# Nanobody variants against a helix-turn-helix protein

The target was a helix-turn-helix protein with this sequence: MDYDKPLTKKQCELFAFMLKQKRIVNKVTLKELGSKLGYSIATISNWENLKSAPDLYNVEDVATYFNLPLNVFIGEG

The starting nanobody (VHH), numbered sequentially along its chain, was: EVQLLESGGGEVQPGGSLRLSCAASGFSISNYDMSWYRQAPGKQREWVSTILTGGTILYAESVKGRFTISRDNAKNTLYLQMSSLRAEDTAVYYCAAFLDTSGSDSYDSEPDEIYWGQGTLVTVKP

The two are predicted to dock like this:
């Protein structure tokens, strides 16, 4: 994986949707997720609302939290 | 009150096509992310496709190129055109809306809600 390469717009959009979907289905609040991963509520909210782009380290943290592979959140290359 | 009513399911031969509809009431689909999910017997409910409020369309890899999501805002109806159907597409298909019933997305946000339809069965004959 190239952790220095920025995510594409489509990857950011898929990540934002899947993060929201997995959080809601698992009944996880922004506060709870942020506390577990070390991110602010605003940081996670900005990802979900496409106000900022995550990097691959952020995606990996989220994927690990939900015990899912990265491709669930950004698709297969 | 929010209601989602799916229709269009049925039996089809492999390689066939179906068009699913989801009539929404109690909200405008143009204001929310609208999705299709499916659940095969004995499996967990799986995401199929989403059309975001801004118009961006996302597909699960397993259906990309075969399924097309669309909406008609004047009819308040979401669609899923399915083609090149396979046996593994057999499932109950659900329309879903991601509604923020808590209102504000402030720093102490409550979890959003997913509203589900009752589902429509699609069977692809072996």
């Amino acid at each position: 994986m190239d952790y220095d390469k920025p995510l594409t717009k489509k990857q950011c959009e898929l990540f934002a949707f899947m993060l929201k979907q997995k959080r809601i289905v698992n009944k996880v609040t922004l506060k709870e997720l942020g506390s577990k991963l070390g991110y602010s509520i605003a940081t996670i909210s900005n990802w979900e609302n496409l106000k900022s782009a995550p990097d691959l380290y952020n995606v990996e943290d989220v994927a690990t939290y939900f015990n899912l592979p990265l491709n669930v959140f950004i698709g297969e290359g | 009150e929010v209601q989602l009513l799916e229709s269009g399911g049925g039996e089809v031969q492999p390689g066939g096509s179906l068009r699913l509809s989801c009539a929404a009431s109690g909200f405008s689909i143009s204001n929310y992310d609208m999705s299709w999910y499916r659940q095969a017997p004995g499996k967990q409910r799986e995401w199929v496709s989403t059309i975001l409020t801004g118009g961006t369309i996302l597909y699960a890899e397993s259906v990309k190129g075969r399924f097309t999501i669309s909406r008609d805002n004047a009819k308040n109806t979401l669609y899923l055109q399915m083609s090149s159907l396979r046996a593994e597409d057999t499932a109950v298909y659900y329309c879903a809306a991601f509604l923020d019933t808590s209102g504000s997305d402030s720093y102490d946000s409550e979890p959003d809600e997913i509203y589900w339809g009752q589902g429509t069965l699609v069977t692809v004959k072996p």

All structures and binding outcomes described here were computed, not measured.

## 1. S106D

The binder's S106, in CDR3, only grazed target I41. Replacing it with aspartate had a neutral predicted effect, and the starting sequence remained the working design. D106 made no lasting contact, suggesting that this position contributed little.

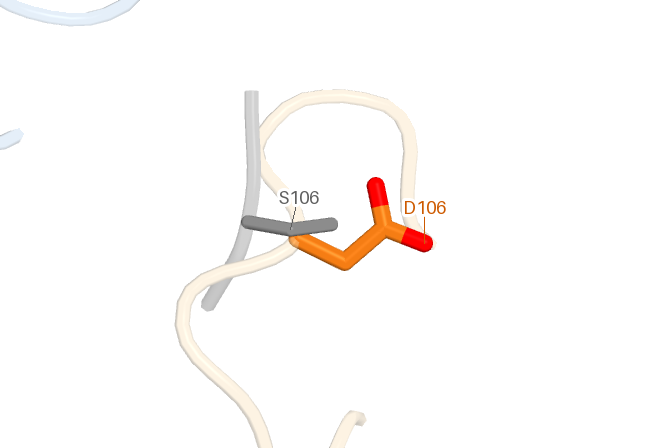
S106D, with the old side chain in gray and the new one in orange; target residues, blue in close-ups, are too distant to appear here. These views use one predicted model apiece and draw its polar contacts as dashes; only those that persist from model to model count as bonds in the text.

## 2. L58Q

In CDR2, L58 lay against target K10, L14 and F17. The predicted effect of glutamine was negative, so leucine stayed. The variant could not be placed reliably on the target, but a polar amide was probably a poor match for the hydrophobic L14 and F17.

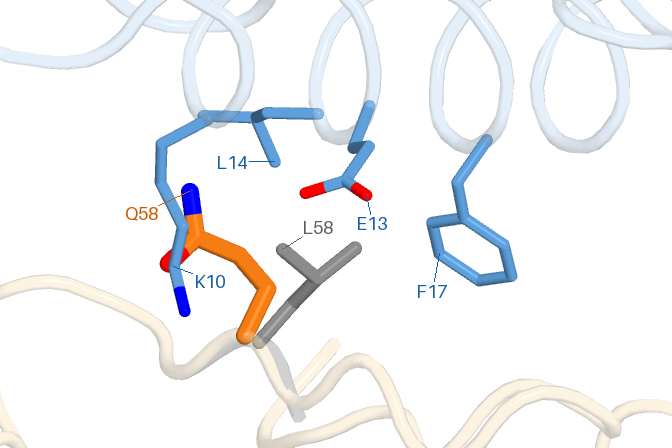
L58Q laid onto the earlier design's pose, with target K10, E13, L14 and F17.

## 3. D33W

D33, in CDR1, had no consistent contact with the target. Tryptophan had a positive predicted effect and entered the working design. W33 rested against target F17 and K20, and the pose shifted: binder L52 gained target E13, while binder F98 lost target K20. The broad indole ring likely covered the phenyl ring and the lysine's hydrocarbon stem in a way that a short, charged aspartate could not.

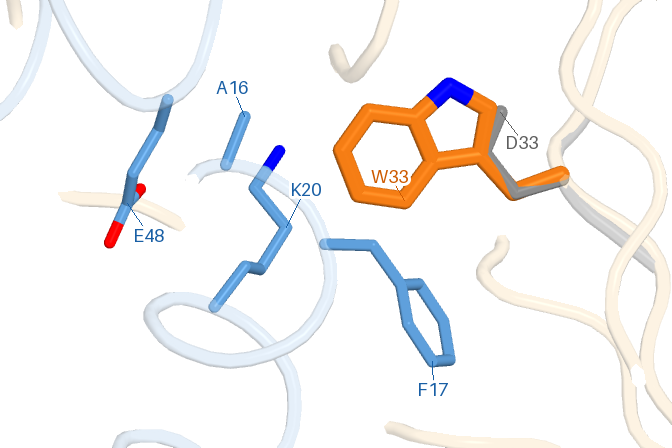
D33W with target A16, F17, K20 and E48.

## 4. S35F

The small S35 of CDR1 made only glancing contact with target F17. With phenylalanine, the predicted effect was strongly negative, and the replacement was dropped. No reliable binding arrangement emerged, possibly because a rigid ring could not fit in the space beside F17.

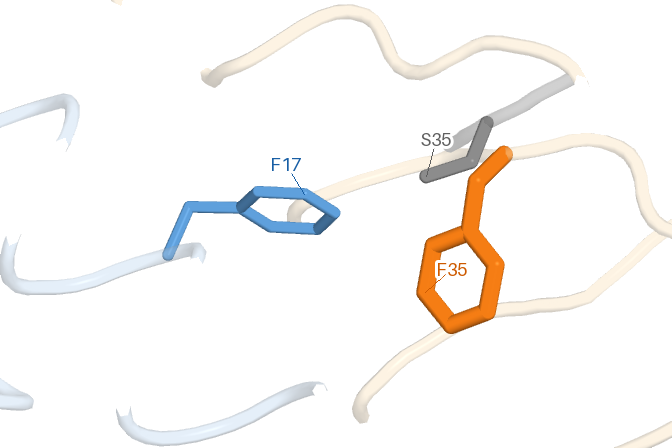
S35F with target F17.

## 5. S109W

S109, in CDR3, had no regular partner on the target. Tryptophan was neutral in the prediction and was not kept. W109 reached target L30, and salt bridges formed from binder D108 to target K31 and from binder D112 to target K20. These added contacts brought no evident benefit.

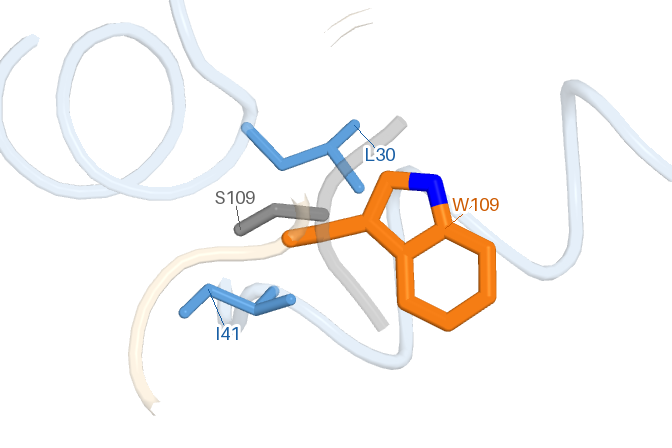
S109W with target L30 and I41.

## 6. S104D

Another CDR3 serine, S104, brushed target K51. Aspartate left the prediction essentially unchanged, and serine was retained. D104 held no stable contact, and binder L58 lost touch with target K10, apparently at little cost.

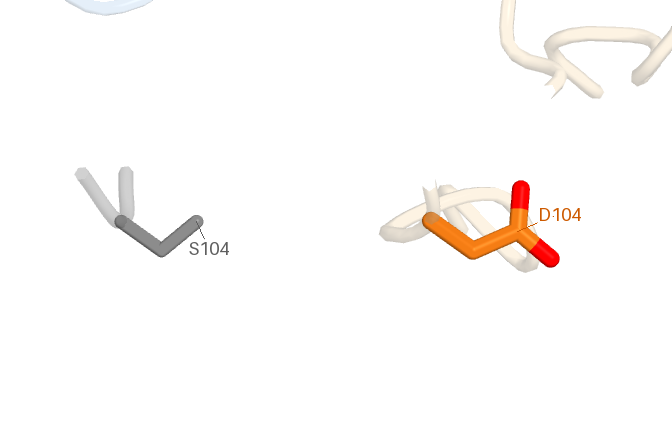
S104D, with the old binder laid onto the new pose and no target residue near enough to draw.

## 7. T56S/I57L

In CDR2, T56 leaned on target K10 and E13 and hydrogen-bonded to E13, while I57 made a backbone hydrogen bond to K10. Together the replacements had a positive predicted effect, and both were carried forward.

S56 and L57 preserved the hydrogen bonds, although the threonine's packing was gone. Binder Y37 now lay against target Q21 and binder L58 against target E13, while binder D112 came near the like-charged target E48. The loop may have settled more comfortably, but neither replacement was tested alone.

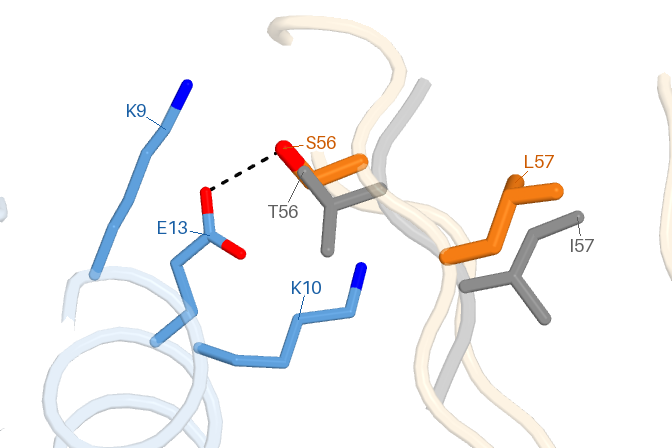
T56S/I57L with target K9, K10 and E13.

## 8. D112G

D112, in CDR3, formed a salt bridge with target R23 and touched I24, but also sat near the target's acidic E48. The predicted effect of glycine was positive, and it joined the working design.

G112 only skimmed I24, but its neighbor P111 gained a backbone hydrogen bond to target R23 and contacts with K27 and V28. Relief of charge repulsion, a more flexible backbone, or both may have outweighed the lost salt bridge.

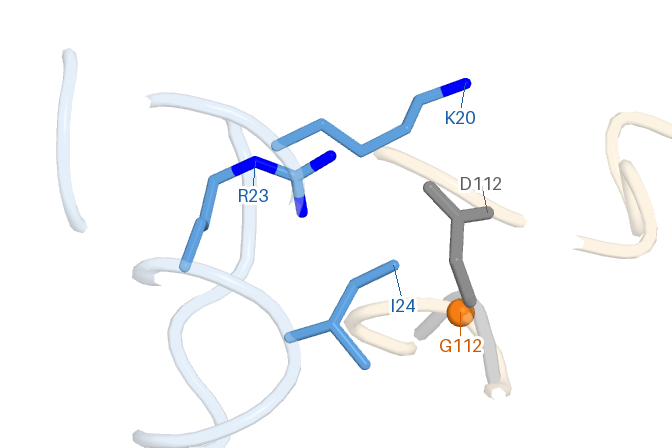
D112G with target K20, R23 and I24.

## 9. W33P

By now W33 of CDR1 covered target A16, F17 and K20. Proline produced a large negative predicted effect, so tryptophan stayed. P33 had no sustained contact, and gains elsewhere (a hydrogen bond from binder Y37 to target Q21, and binder I114 against target V25) did not compensate. Losing the aromatic surface was the likely cause, and proline may also have distorted the backbone.

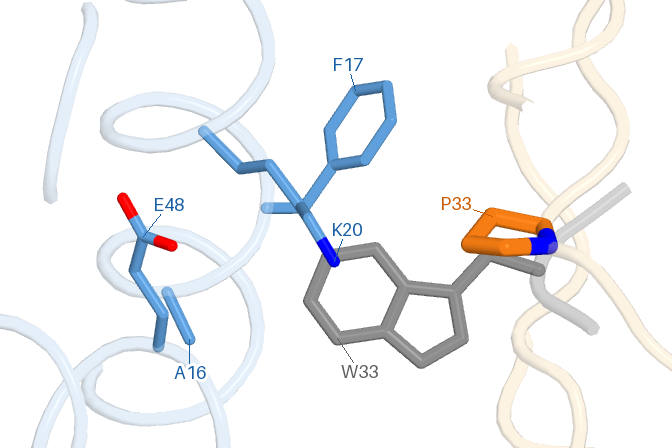
W33P with target A16, F17, K20 and E48.

## 10. L58V/D108A

L58 of CDR2 sat against target E13, L14 and F17, while D108 of CDR3 lightly touched target T29, K31 and I41. The pair was strongly negative in the prediction and was discarded.

V58 kept the same partners, A108 still grazed T29 and K31, and binder S56 added packing against target E13, so the contacts did not explain the result. The shorter, beta-branched valine may have fitted less snugly, but its effect could not be separated from that of D108A.

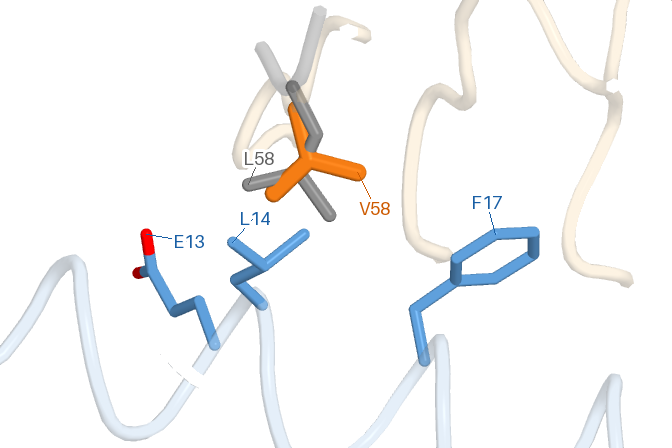
L58V with target E13, L14 and F17.

## 11. F98I

F98, in CDR3, contacted target F17, K20, Q21 and I24. Isoleucine gave a positive predicted effect and was adopted into the working design.

I98 gave up F17 but held the other partners. Binder Y37 gained a hydrogen bond to target Q21, and target K20 gained a backbone hydrogen bond with binder L99 and a hydrogen bond with binder T101. A smaller side chain that was still hydrophobic probably let CDR3 sit closer to the helix.

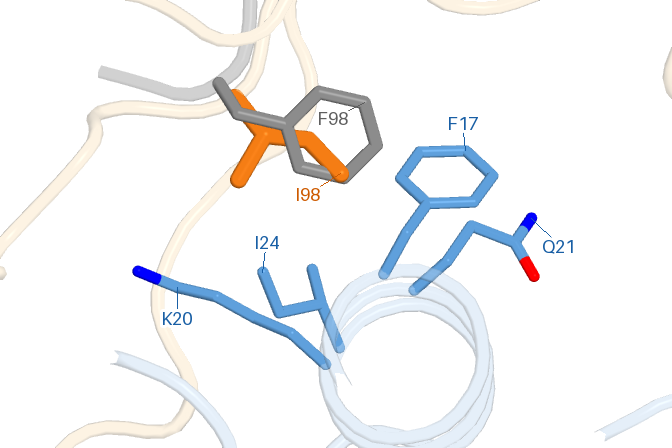
F98I with target F17, K20, Q21 and I24.

## 12. I98Q

The binder's new I98 nestled among target K20, Q21 and I24. For glutamine the predicted effect was sharply negative, and isoleucine remained. Q98 still reached K20 and I24 but not Q21, and packing was also lost between binder Y37 and target Q21 and between binder S102 and target N49. A polar amide likely suited the surface around I24 poorly.

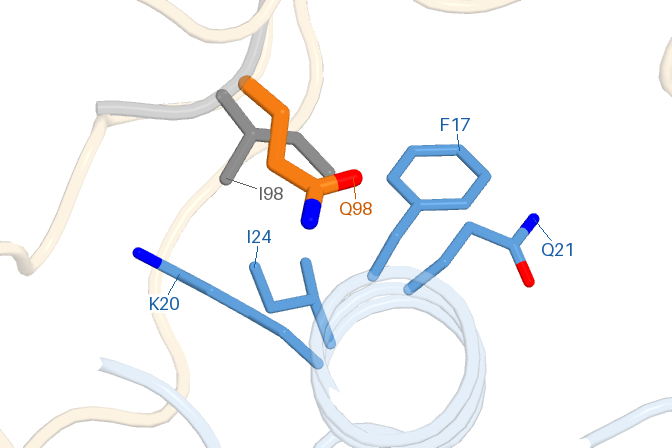
I98Q with target F17, K20, Q21 and I24.

## 13. Y107F

Y107, in CDR3, made no persistent target contact. The predicted effect of removing its hydroxyl was neutral, leaving the working design as it was. F107 found no partner either. Binder S102 lost its backbone hydrogen bond and packing with target N49, which suggested that these were dispensable.

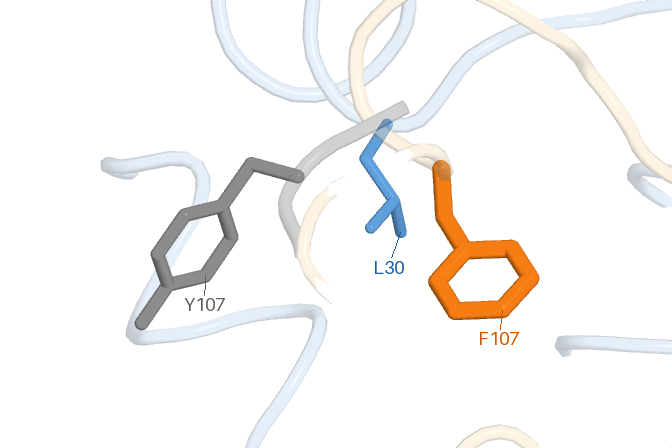
Y107F, with the old binder laid onto the new pose and target L30 drawn.

## 14. L58G/I98R

L58 of CDR2 contacted target E13, L14 and F17, and I98 of CDR3 contacted target K20, Q21 and I24. Replacing both had a strongly negative predicted effect, and neither change was kept. The variant had no dependable placement from which to read contacts. Glycine removed a hydrophobic side chain and arginine put a charge in place of another; either or both could have been responsible.

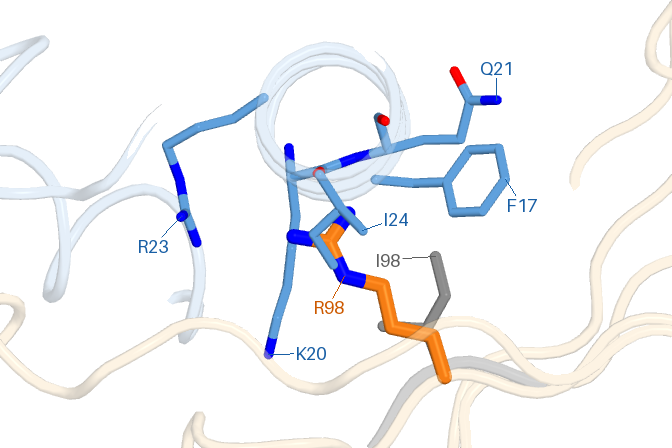
I98R, with the variant laid onto the earlier design's pose and target F17, K20, Q21, R23 and I24 drawn.

## 15. L58R

This step changed only binder L58, which lay across target E13, L14 and F17. The predicted effect was large and negative, so leucine was retained.

R58 held on to F17 alone. Binder W33, Y37 and W47 lost packing with target A16, Q21 and L14, respectively, while binder Y37, W47 and L52 picked up target V25, Q21 and F17. Despite the nearby acidic E13, arginine formed no salt bridge, and the site appeared to favor a nonpolar side chain.

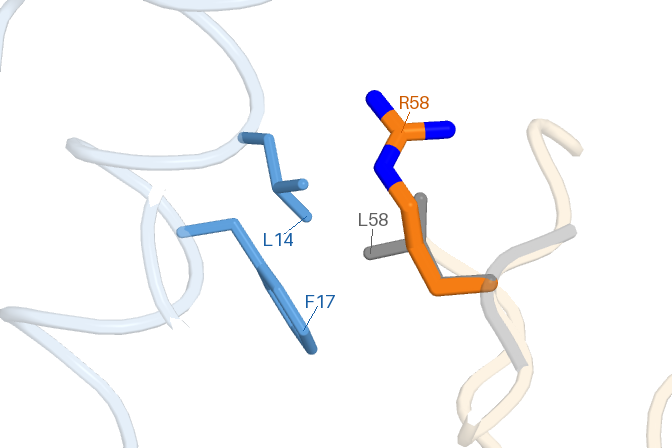
L58R, with the old binder laid onto the new pose and target L14 and F17 drawn.

## 16. S35M

S35 of CDR1 was still in slight contact with target F17. Methionine made no appreciable difference to the prediction and was not carried forward. M35 pressed against F17, while binder Y37 lost its packing with target Q21 and binder S102 its backbone hydrogen bond to target N49. A flexible side chain could apparently fit where phenylalanine could not, though without net gain.

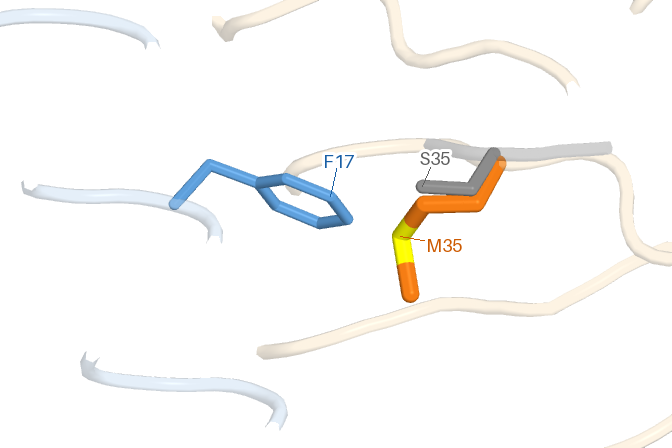
S35M with target F17.

## The final design and what the target favored

The best design was the working design from step 11, carrying D33W/T56S/I57L/F98I/D112G. Relative to the start, the combined predicted effect was strongly positive, and the interface was modelled with confidence.

Final sequence: EVQLLESGGGEVQPGGSLRLSCAASGFSISNYWMSWYRQAPGKQREWVSTILTGGSLLYAESVKGRFTISRDNAKNTLYLQMSSLRAEDTAVYYCAAILDTSGSDSYDSEPGEIYWGQGTLVTVKP

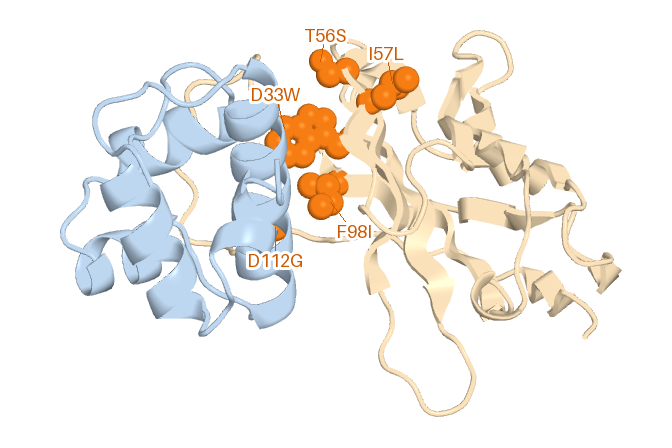
The whole final complex, with the target in pale blue, the binder in pale orange and the side chains that differ from the start as orange spheres.

The predictions favored hydrophobic cover for the target's helical surface around L14, F17, K20 and I24. On the binder, that meant a large aromatic residue at 33, leucine at 58 and a compact nonpolar residue at 98, where isoleucine outperformed phenylalanine. Binder W47 and T50 also lay against target F17, and I114 against target I24, though none of these was varied.

Hydrogen bonds surrounded this core, linking binder S56, L57 and Y37 to target E13, K10 and Q21, respectively, and CDR3 to target K20, R23 and N49. Glycine was preferred at binder position 112, where aspartate had sat near target E48.

The predictions argued against polar or charged residues at binder positions 58 and 98, proline at 33 and a rigid ring at 35. Shortening L58 also fared badly, although it was tried only alongside other replacements. Changes at 104, 106, 107 and 109 were neutral even when they added contacts, so fit against the central helix appeared to matter most for predicted binding.